# Fitting a two-helix binder to the ISDvu5 transposase

A protein surface rich in leucine and phenylalanine offers plenty to bury, but it poses a chemical problem. Greasy side chains have to match in shape, and any polar group covered along the way gives up its hydrogen bonds to water.

Our target, the ISDvu5 transposase from Chthoniobacter flavus (possibly just one domain of it), presents such a surface, with largely hydrophobic helices beside loops that mix polar and nonpolar groups. The binder is a 64-residue minibinder with two helices.

Target sequence: MDAKELFTLALQLTPEWKVSDCQLDQEAHRLTLKLDFVAGSKFCAPGAEHQLLCPVHDTVEKSWRHLNFFQYQTELVARVPRVKTPEGKVVQVEVPWARPGSGFTLMFEAWAMLLCTQMPVLEVGALLGEEDTRLWRLVAHYVEAGAGAAQLDPSAPAADR

Starting binder: NVRRAFRRAKEAFQRYMRSYLRFLENEETASEEERERYMSEVLEAFADFMSALREYERALFRSQ

This is the structural model for those sequences.
């Protein structure tokens, strides 16, 4: 199984998405996974009450920080479709790997949240190579979304190690 | 459940790190074919780690 096929499966992408390229830059210590949608795919506009699938109007390039691959920082890069709503607005579709407006993949957020139950946020930032203010914003998001502290770390009273 | 998913994610990370250590320990002495096999094991362990994190992420947010 080649790396593109492996990462397509591992990211648990929906069928309209695939990994189209894997670029390892040893000098920059960066792994880039390029994601593309399948030609001819249609997408729902965000917030639509019915499942009206719209053709792609245009695309915008976006990137997300993903889980480190050892010493390499991993970035997902995708051409994200925009679709025209029935009202005539052009809106960006939601992607299956990230929250709207987030610069992190959901998997990265889960890992960061898990680590924050094990060590101070400043140390998590050093480990992941991220600013502690960005990590505190991430923690605040999940606390505010109604994820109770017990749900974030069910083993907090007796660390499960 | 969140506790089970948390434990599985931690265990998957440990397996992933061990696979990388095996790759490093054998990198200089392994044949090209052996290096590809070690790297394949690393990639599979990384994929398993991602899957475990996805389960953990779903467990965290499904209870909302």
């Amino acid at each position: 199984m080649d790396a593109k096929e492996l990462f397509t499966l591992a990211l648990q992408l929906t069928p309209e998405w695939k990994v189209s390229d894997c670029q390892l830059d040893q000098e920059a210590h960066r792994l880039t996974l390029k994601l593309d949608f399948v030609a001819g795919s249609k997408f729902c506009a965000p917030g639509a009450e019915h499942q009206l699938l719209c053709p792609v109007h245009d695309t915008v390039e976006k990137s997300w920080r993903h889980l480190n691959f050892f010493q390499y920082q991993t970035e997902l890069v995708a051409r994200v479709p925009r679709v025209k709503t029935p009202e005539g607005k052009v809106v960006q579709v939601e992607v299956p790997w990230a929250r709207p407006g987030s610069g992190f993949t959901l998997m990265f957020e889960a890992w960061a949240m898990l680590l924050c139950t094990q060590m101070p946020v400043l140390e998590v930032g050093a480990l992941l190579g991220e600013e502690d203010t960005r990590l505190w914003r991430l923690v605040a998001h999940y606390v505010e979304a109604g994820a109770g502290a017990a749900q974030l770390d069910p083993s907090a009273p007796a660390a499960d190690r | 459940n969140v506790r089970r998913a948390f434990r599985r994610a931690k265990e998957a990370f440990q397996r992933y790190m061990r696979s990388y250590l095996r790759f490093l320990e054998n990198e200089e002495t392994a044949s090209e074919e052996e290096r590809e096999r070690y790297m394949s094991e690393v990639l599979e362990a990384f994929a398993d780690f991602m899957s475990a994190l996805r389960e953990y992420e779903r467990a965290l947010f499904r209870s909302q």

Every structure here is modeled and every binding outcome is a prediction from that model, not a measurement. Each design is built on and compared with the template, meaning the best design so far.

## The target's helical face

The first design combines R3I, Y20M, F49M and Y56V, and it scores far below the template. The original side chains rest against target P154, F70, L67/W111 and A110/L114, respectively, and binder Y56 also hydrogen bonds to the backbone of target L152. The variant has no reliable docking position. Removing three aromatic rings may cost too much buried surface, but the changes cannot be judged separately.

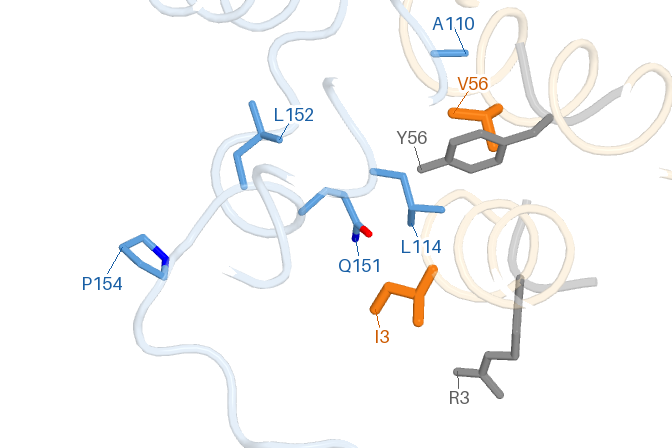
Y56V and R3I near target A110, L114, L152 and P154, with old side chains gray, new ones orange and target residues blue. Each close-up shows one of several predicted models, with close polar atoms joined by dashes; the text goes by what most predictions agree on, which may be fewer bonds.

With E57L alone, predicted affinity decreases sharply. Binder E57, on helix 2, lies against target L106, seemingly a suitable neighbor for leucine. Yet the model cannot place the variant with confidence, and the contacts do not explain why.

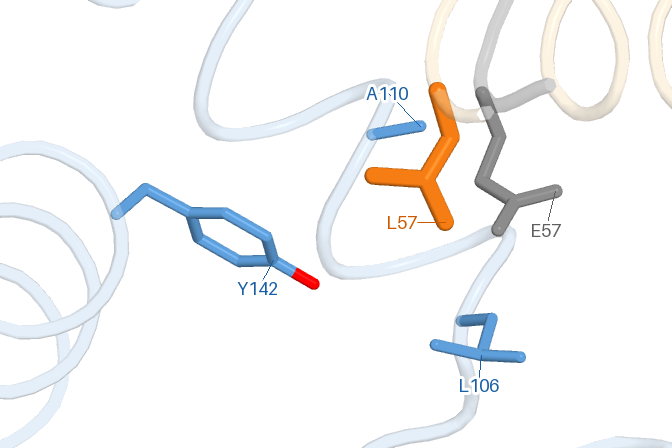
E57L beside target L106, A110 and Y142.

M50Q is predicted to diminish binding. Binder M50 sits mid-helix among target F7, A10, H66, L67 and M107, and with glutamine the docking becomes uncertain. In this template, the amide may not find partners that repay its burial.

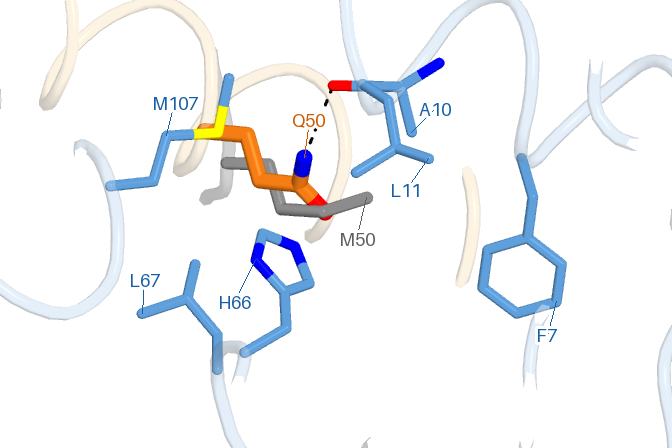
M50Q among target F7, A10, H66, L67 and M107.

## The H66–F70 loop and the outer contacts

Together, K10S, F13I, Y16V and F46L score well below the template. Binder K10 has no consistent partner, but F13 covers target W111, Y16 hydrogen bonds to the backbone of target N68 and F70, and F46 nestles among target F7, L67, N68 and F69. Smaller side chains could leave gaps here, though no dependable model of the complex emerges to show them.

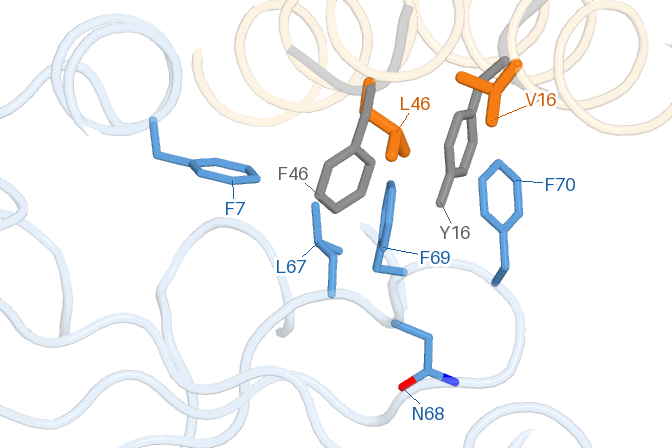
F46L and Y16V, overlaid on the template's pose, near target F7 and L67–F70.

Y16V returns with F46M and E57A, and predicted affinity decreases steeply. Two rings facing the target loop are gone, along with most of the side chain that meets target L106. The binding mode is unresolved, and no single change can be blamed.

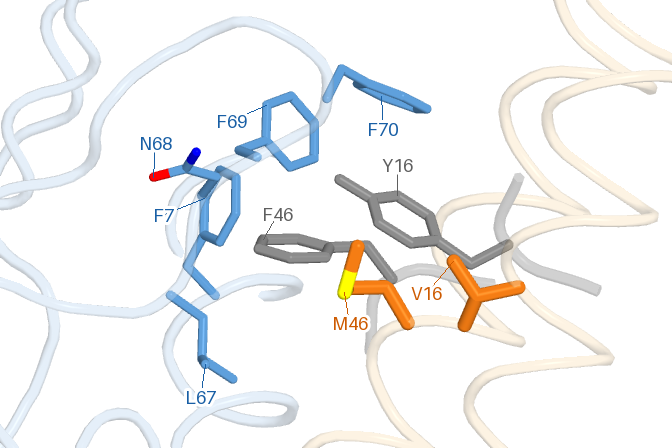
F46M and Y16V beside target F7 and L67–F70.

R3K scores about level with the template. Near the start of helix 1, lysine leans on target P154 just as arginine does, a reasonable result for two long, positively charged side chains.

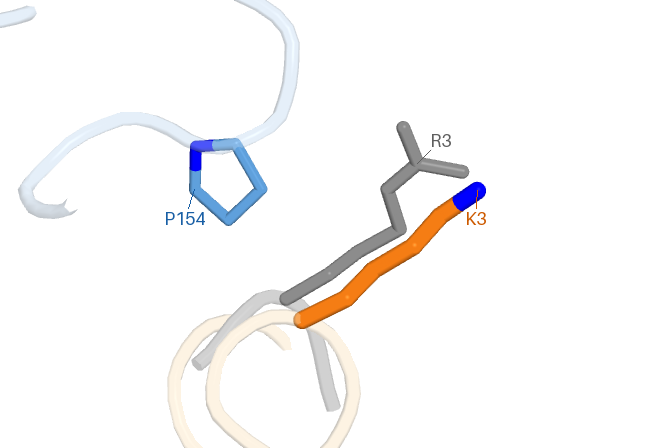
R3K next to target P154.

The trio R3Q, F46G and E57D is predicted to diminish binding greatly. The originals touch target P154, the pocket by F7 and F69, and L106, while the variant settles nowhere convincingly. Glycine is a plausible suspect, since it removes a whole ring and tends to destabilize helices, but it is not tested alone.

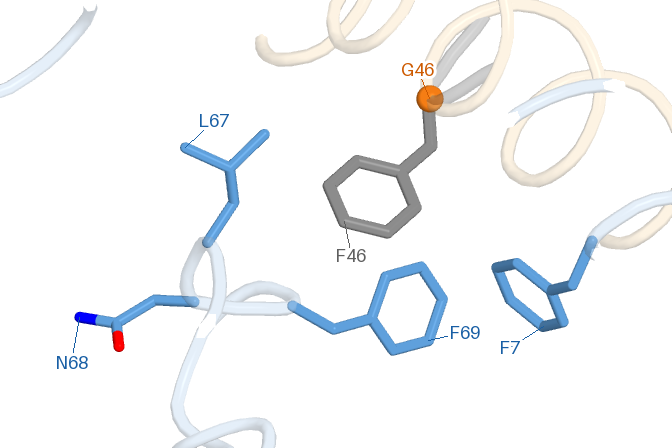
F46G, overlaid on the template's pose, near target F7, L67, N68 and F69.

V42L, a change of one carbon, scores far below the template. Binder V42 on helix 2 tucks against target F69 and F70, whereas leucine yields no trustworthy pose. The space by those rings may suit only a compact side chain.

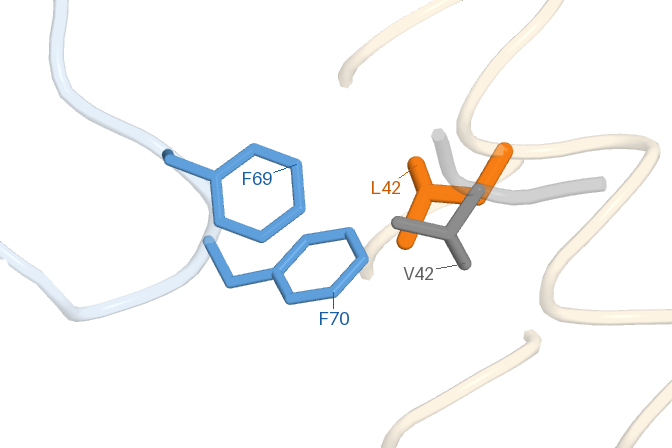
V42L beside target F69 and F70.

For Y56F, predicted affinity decreases. Phenylalanine retains the ring that meets target A110 and L114, but lacks the hydroxyl that bonds to the backbone of target L152. The placement becomes doubtful, suggesting that the hydroxyl helps position this template.

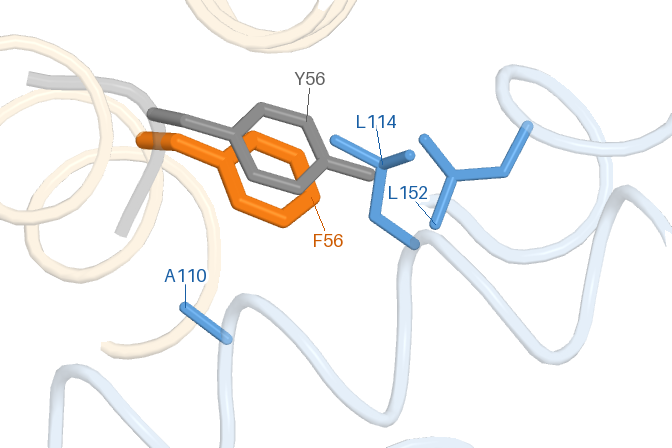
Y56F near target A110, L114 and L152.

A design with R7E, L43A and F61I scores much lower than the template. Binder R7 has no regular partner, while L43 meets target L6, F7 and F69, and F61 meets target Y142. Trimming both ends of helix 2's contact strip may explain the unsettled docking, although the charge reversal could also matter.

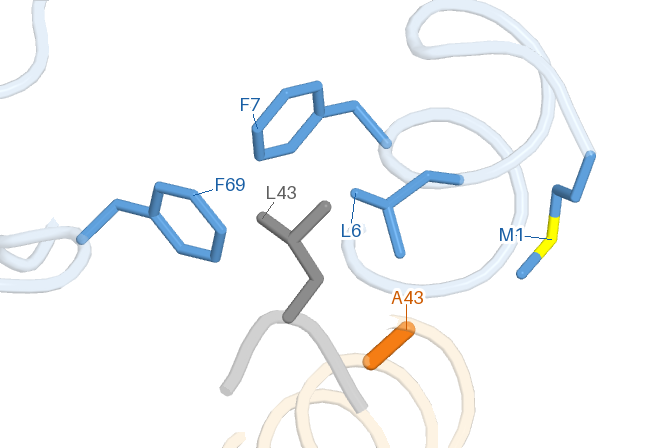
L43A near target L6, F7 and F69.

A9L, F13Q, Y20D and M50F jointly are predicted to diminish binding severely. Polar groups replace the rings on target W111 and F70, while bulk is added near target L114 and in the crowded site by H66 and M107. With no credible complex, these effects cannot be untangled.

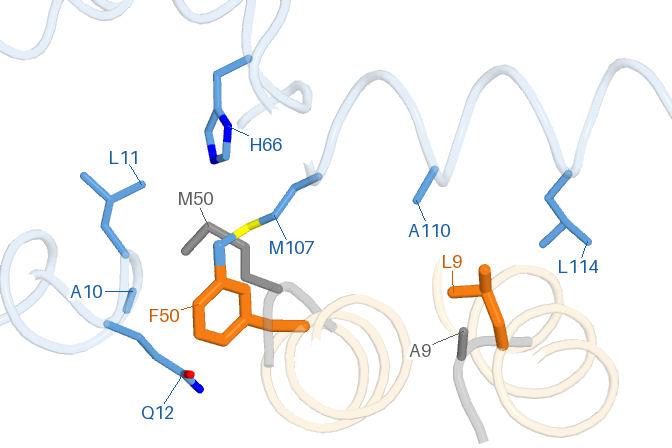
M50F and A9L near target A10, H66, M107 and L114.

When V2W, M39L and E57I are combined, predicted affinity decreases by a wide margin. In the template, these positions touch target P154, graze F69 and meet L106, respectively. The variant's position is ambiguous, and the old contacts point to no clear cause.

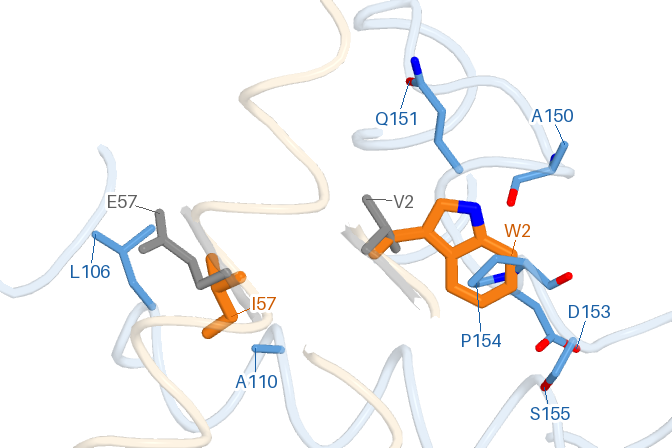
E57I and V2W, overlaid on the template's pose, near target L106, A110 and P154.

## Around target F70 and P154

Y20E scores far above the template and takes its place. Tyrosine, on helix 1, simply lies against target F70. Glutamate keeps that contact and adds a hydrogen bond to the F70 backbone, where a carboxylate can accept from an NH group. Binder F23 and L24 now reach the F70 ring as binder Y16 leaves it, and binder M50 gains target L11. The likely benefit is a directional anchor with new hydrophobic cover around it.

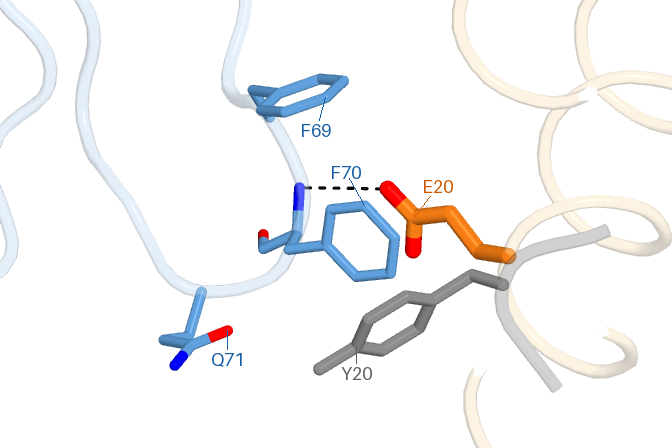
Y20E beside target F69, F70 and Q71.

On this E20 template, R3E, A9M, A47M and R58N are predicted to diminish binding substantially. The set reverses a charge by target P154, enlarges two alanines that skim target L114 and A10, and shortens the arginine bonded to target Q12. Any of these could account for the lack of a well-defined complex.

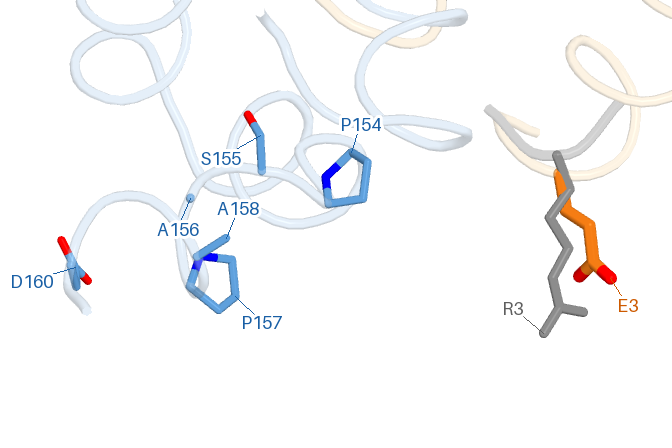
R3E near target P154, S155 and D160.

With E20D, predicted affinity decreases dramatically. Aspartate still touches target F70, but the backbone hydrogen bond disappears, as does binder L24's contact with the ring. The charge is identical, so the side chain's reach appears to be what counts.

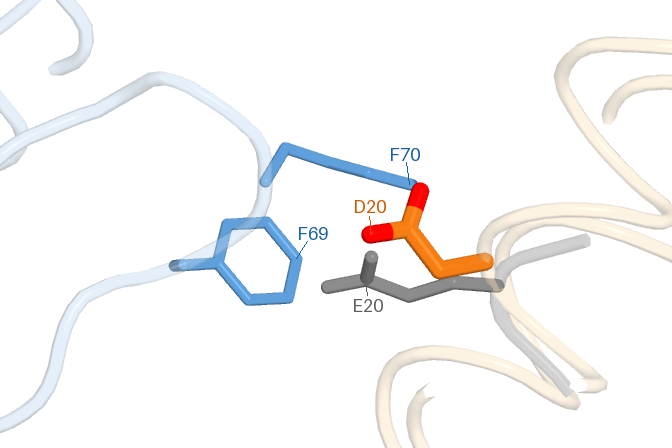
E20D beside target F69 and F70.

Y16M leaves predicted affinity essentially unchanged, and the template keeps its tyrosine. That residue touches target F69 and bonds to the F70 backbone, whereas methionine only brushes target N68, which binder F46 no longer reaches. Perhaps binder E20 holds the loop well enough to make these contacts dispensable.

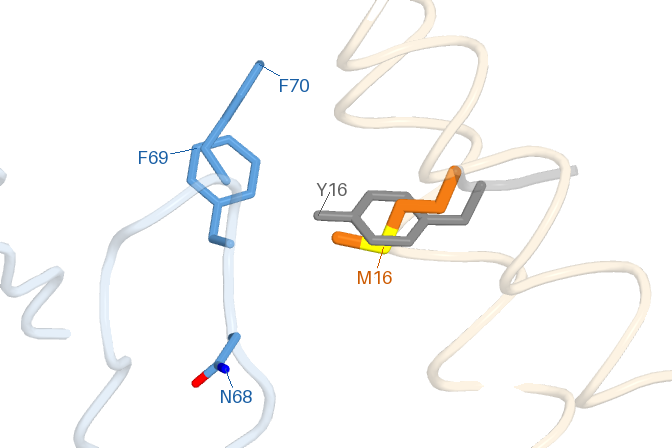
Y16M near target N68, F69 and F70.

## From target H66 to L114

F13H, L43F, M50Q and E57L together are predicted to boost binding, and all four enter the template. Binder H13 keeps the contact with target W111, and F43 keeps those with target L6, F7 and F69. Binder Q50 replaces methionine's purely packing role with hydrogen bonds to target H66 and the A10 backbone, while touching L67 and M107. Binder L57 adds target Y142 to its L106 and A110 contacts. Elsewhere, binder R54 bonds to target Q12, and binder Y16 trades its F69 and F70 contacts for a bond to the N68 backbone.

M50Q and E57L each scored below the starting design on their own. Their effects may therefore depend on binder E20 or on the accompanying changes, and none of the four can take sole credit.

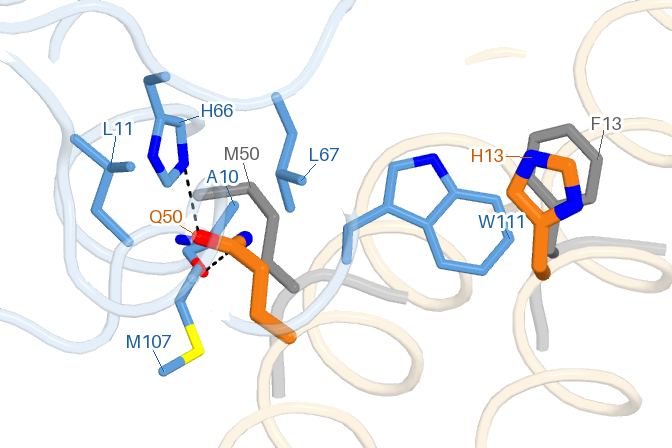
M50Q and F13H near target A10, H66, L67, M107 and W111.

The combination V2L, F6A and S40L scores above the template and is carried forward. Binder position 2 has no lasting contact before or after, and L40 gains only a glancing one with target L6. Binder F6 lies against target L114 and Q118, while alanine just grazes L114. Meanwhile, binder K10 bonds to target Q118, and binder Y56 and L60 pick up target A110 and M113. Removing the ring may let these neighbors settle closer, though that change is not isolated.

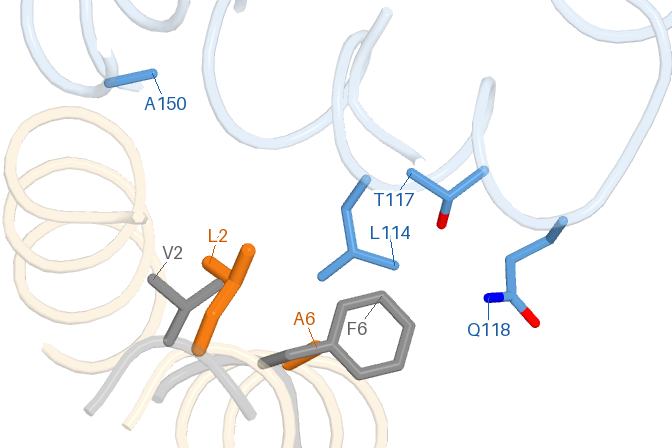
F6A and V2L near target L114, T117, Q118 and A150.

With Y56L, predicted affinity decreases, so tyrosine stays. Leucine still meets target A110 and L114, and binder L2 gains target G148, Q151 and L152. However, binder K10's bond to target Q118 and binder L60's contact with target M113 are lost. The tyrosine has no modeled hydrogen bond in this template, so it may help by keeping its neighbors in position.

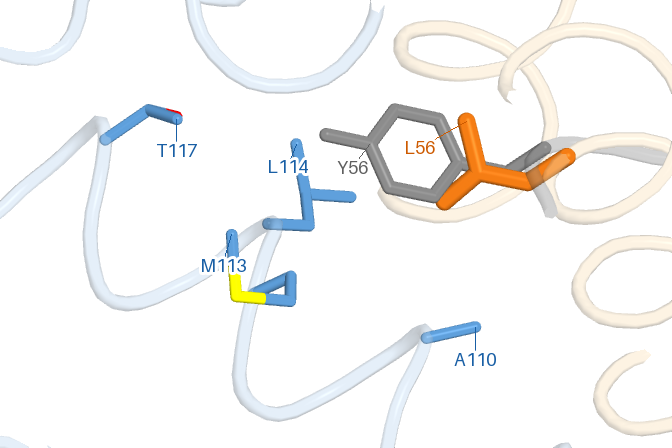
Y56L near target A110, M113, L114 and T117.

## What this surface asks for

The best design carries V2L, F6A, F13H, Y20E, S40L, L43F, M50Q and E57L. It scores far above the start, with a confidently modeled interface.

Final binder: NLRRAARRAKEAHQRYMRSELRFLENEETASEEERERYMLEVFEAFADFQSALREYLRALFRSQ

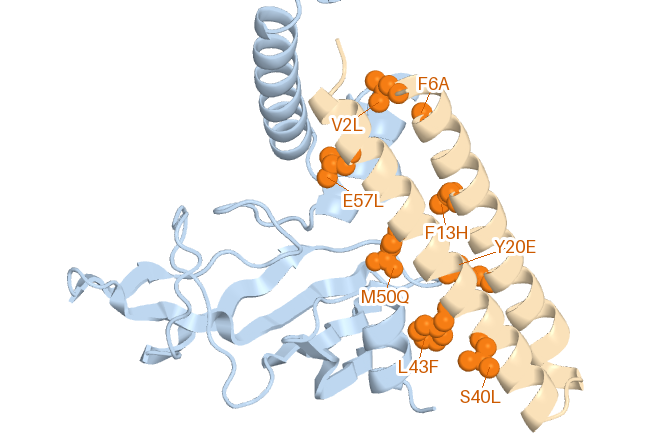
The final complex, with the target pale blue, the binder pale orange and side chains that differ from the start as orange spheres.

At the target's F69–F70 loop, the predictions favor a glutamate at binder position 20 that reaches the backbone, with binder F23, L24, M39 and a compact V42 around the F70 ring. Binder F43, F46 and F49 extend an aromatic strip across target L6, F7, F69, L67 and W111. Binder L53, Y56, L57, L60 and F61 continue the hydrophobic cover over target L106–L114 and Y142.

The favored design also gives its polar groups partners: binder Q50 meets target H66 and the A10 backbone, binder S51 and R54 meet target Q12, and binder K10 meets target Q118. Binder position 3 tolerates lysine and position 16 tolerates methionine in the templates tested.

The predictions argue against shortening binder E20 to aspartate, enlarging V42 to leucine, replacing Y56 or shrinking several interface side chains at once. Glutamine at 50 and leucine at 57 are favored only in combination with other changes, so neither should be assumed to help in a different template.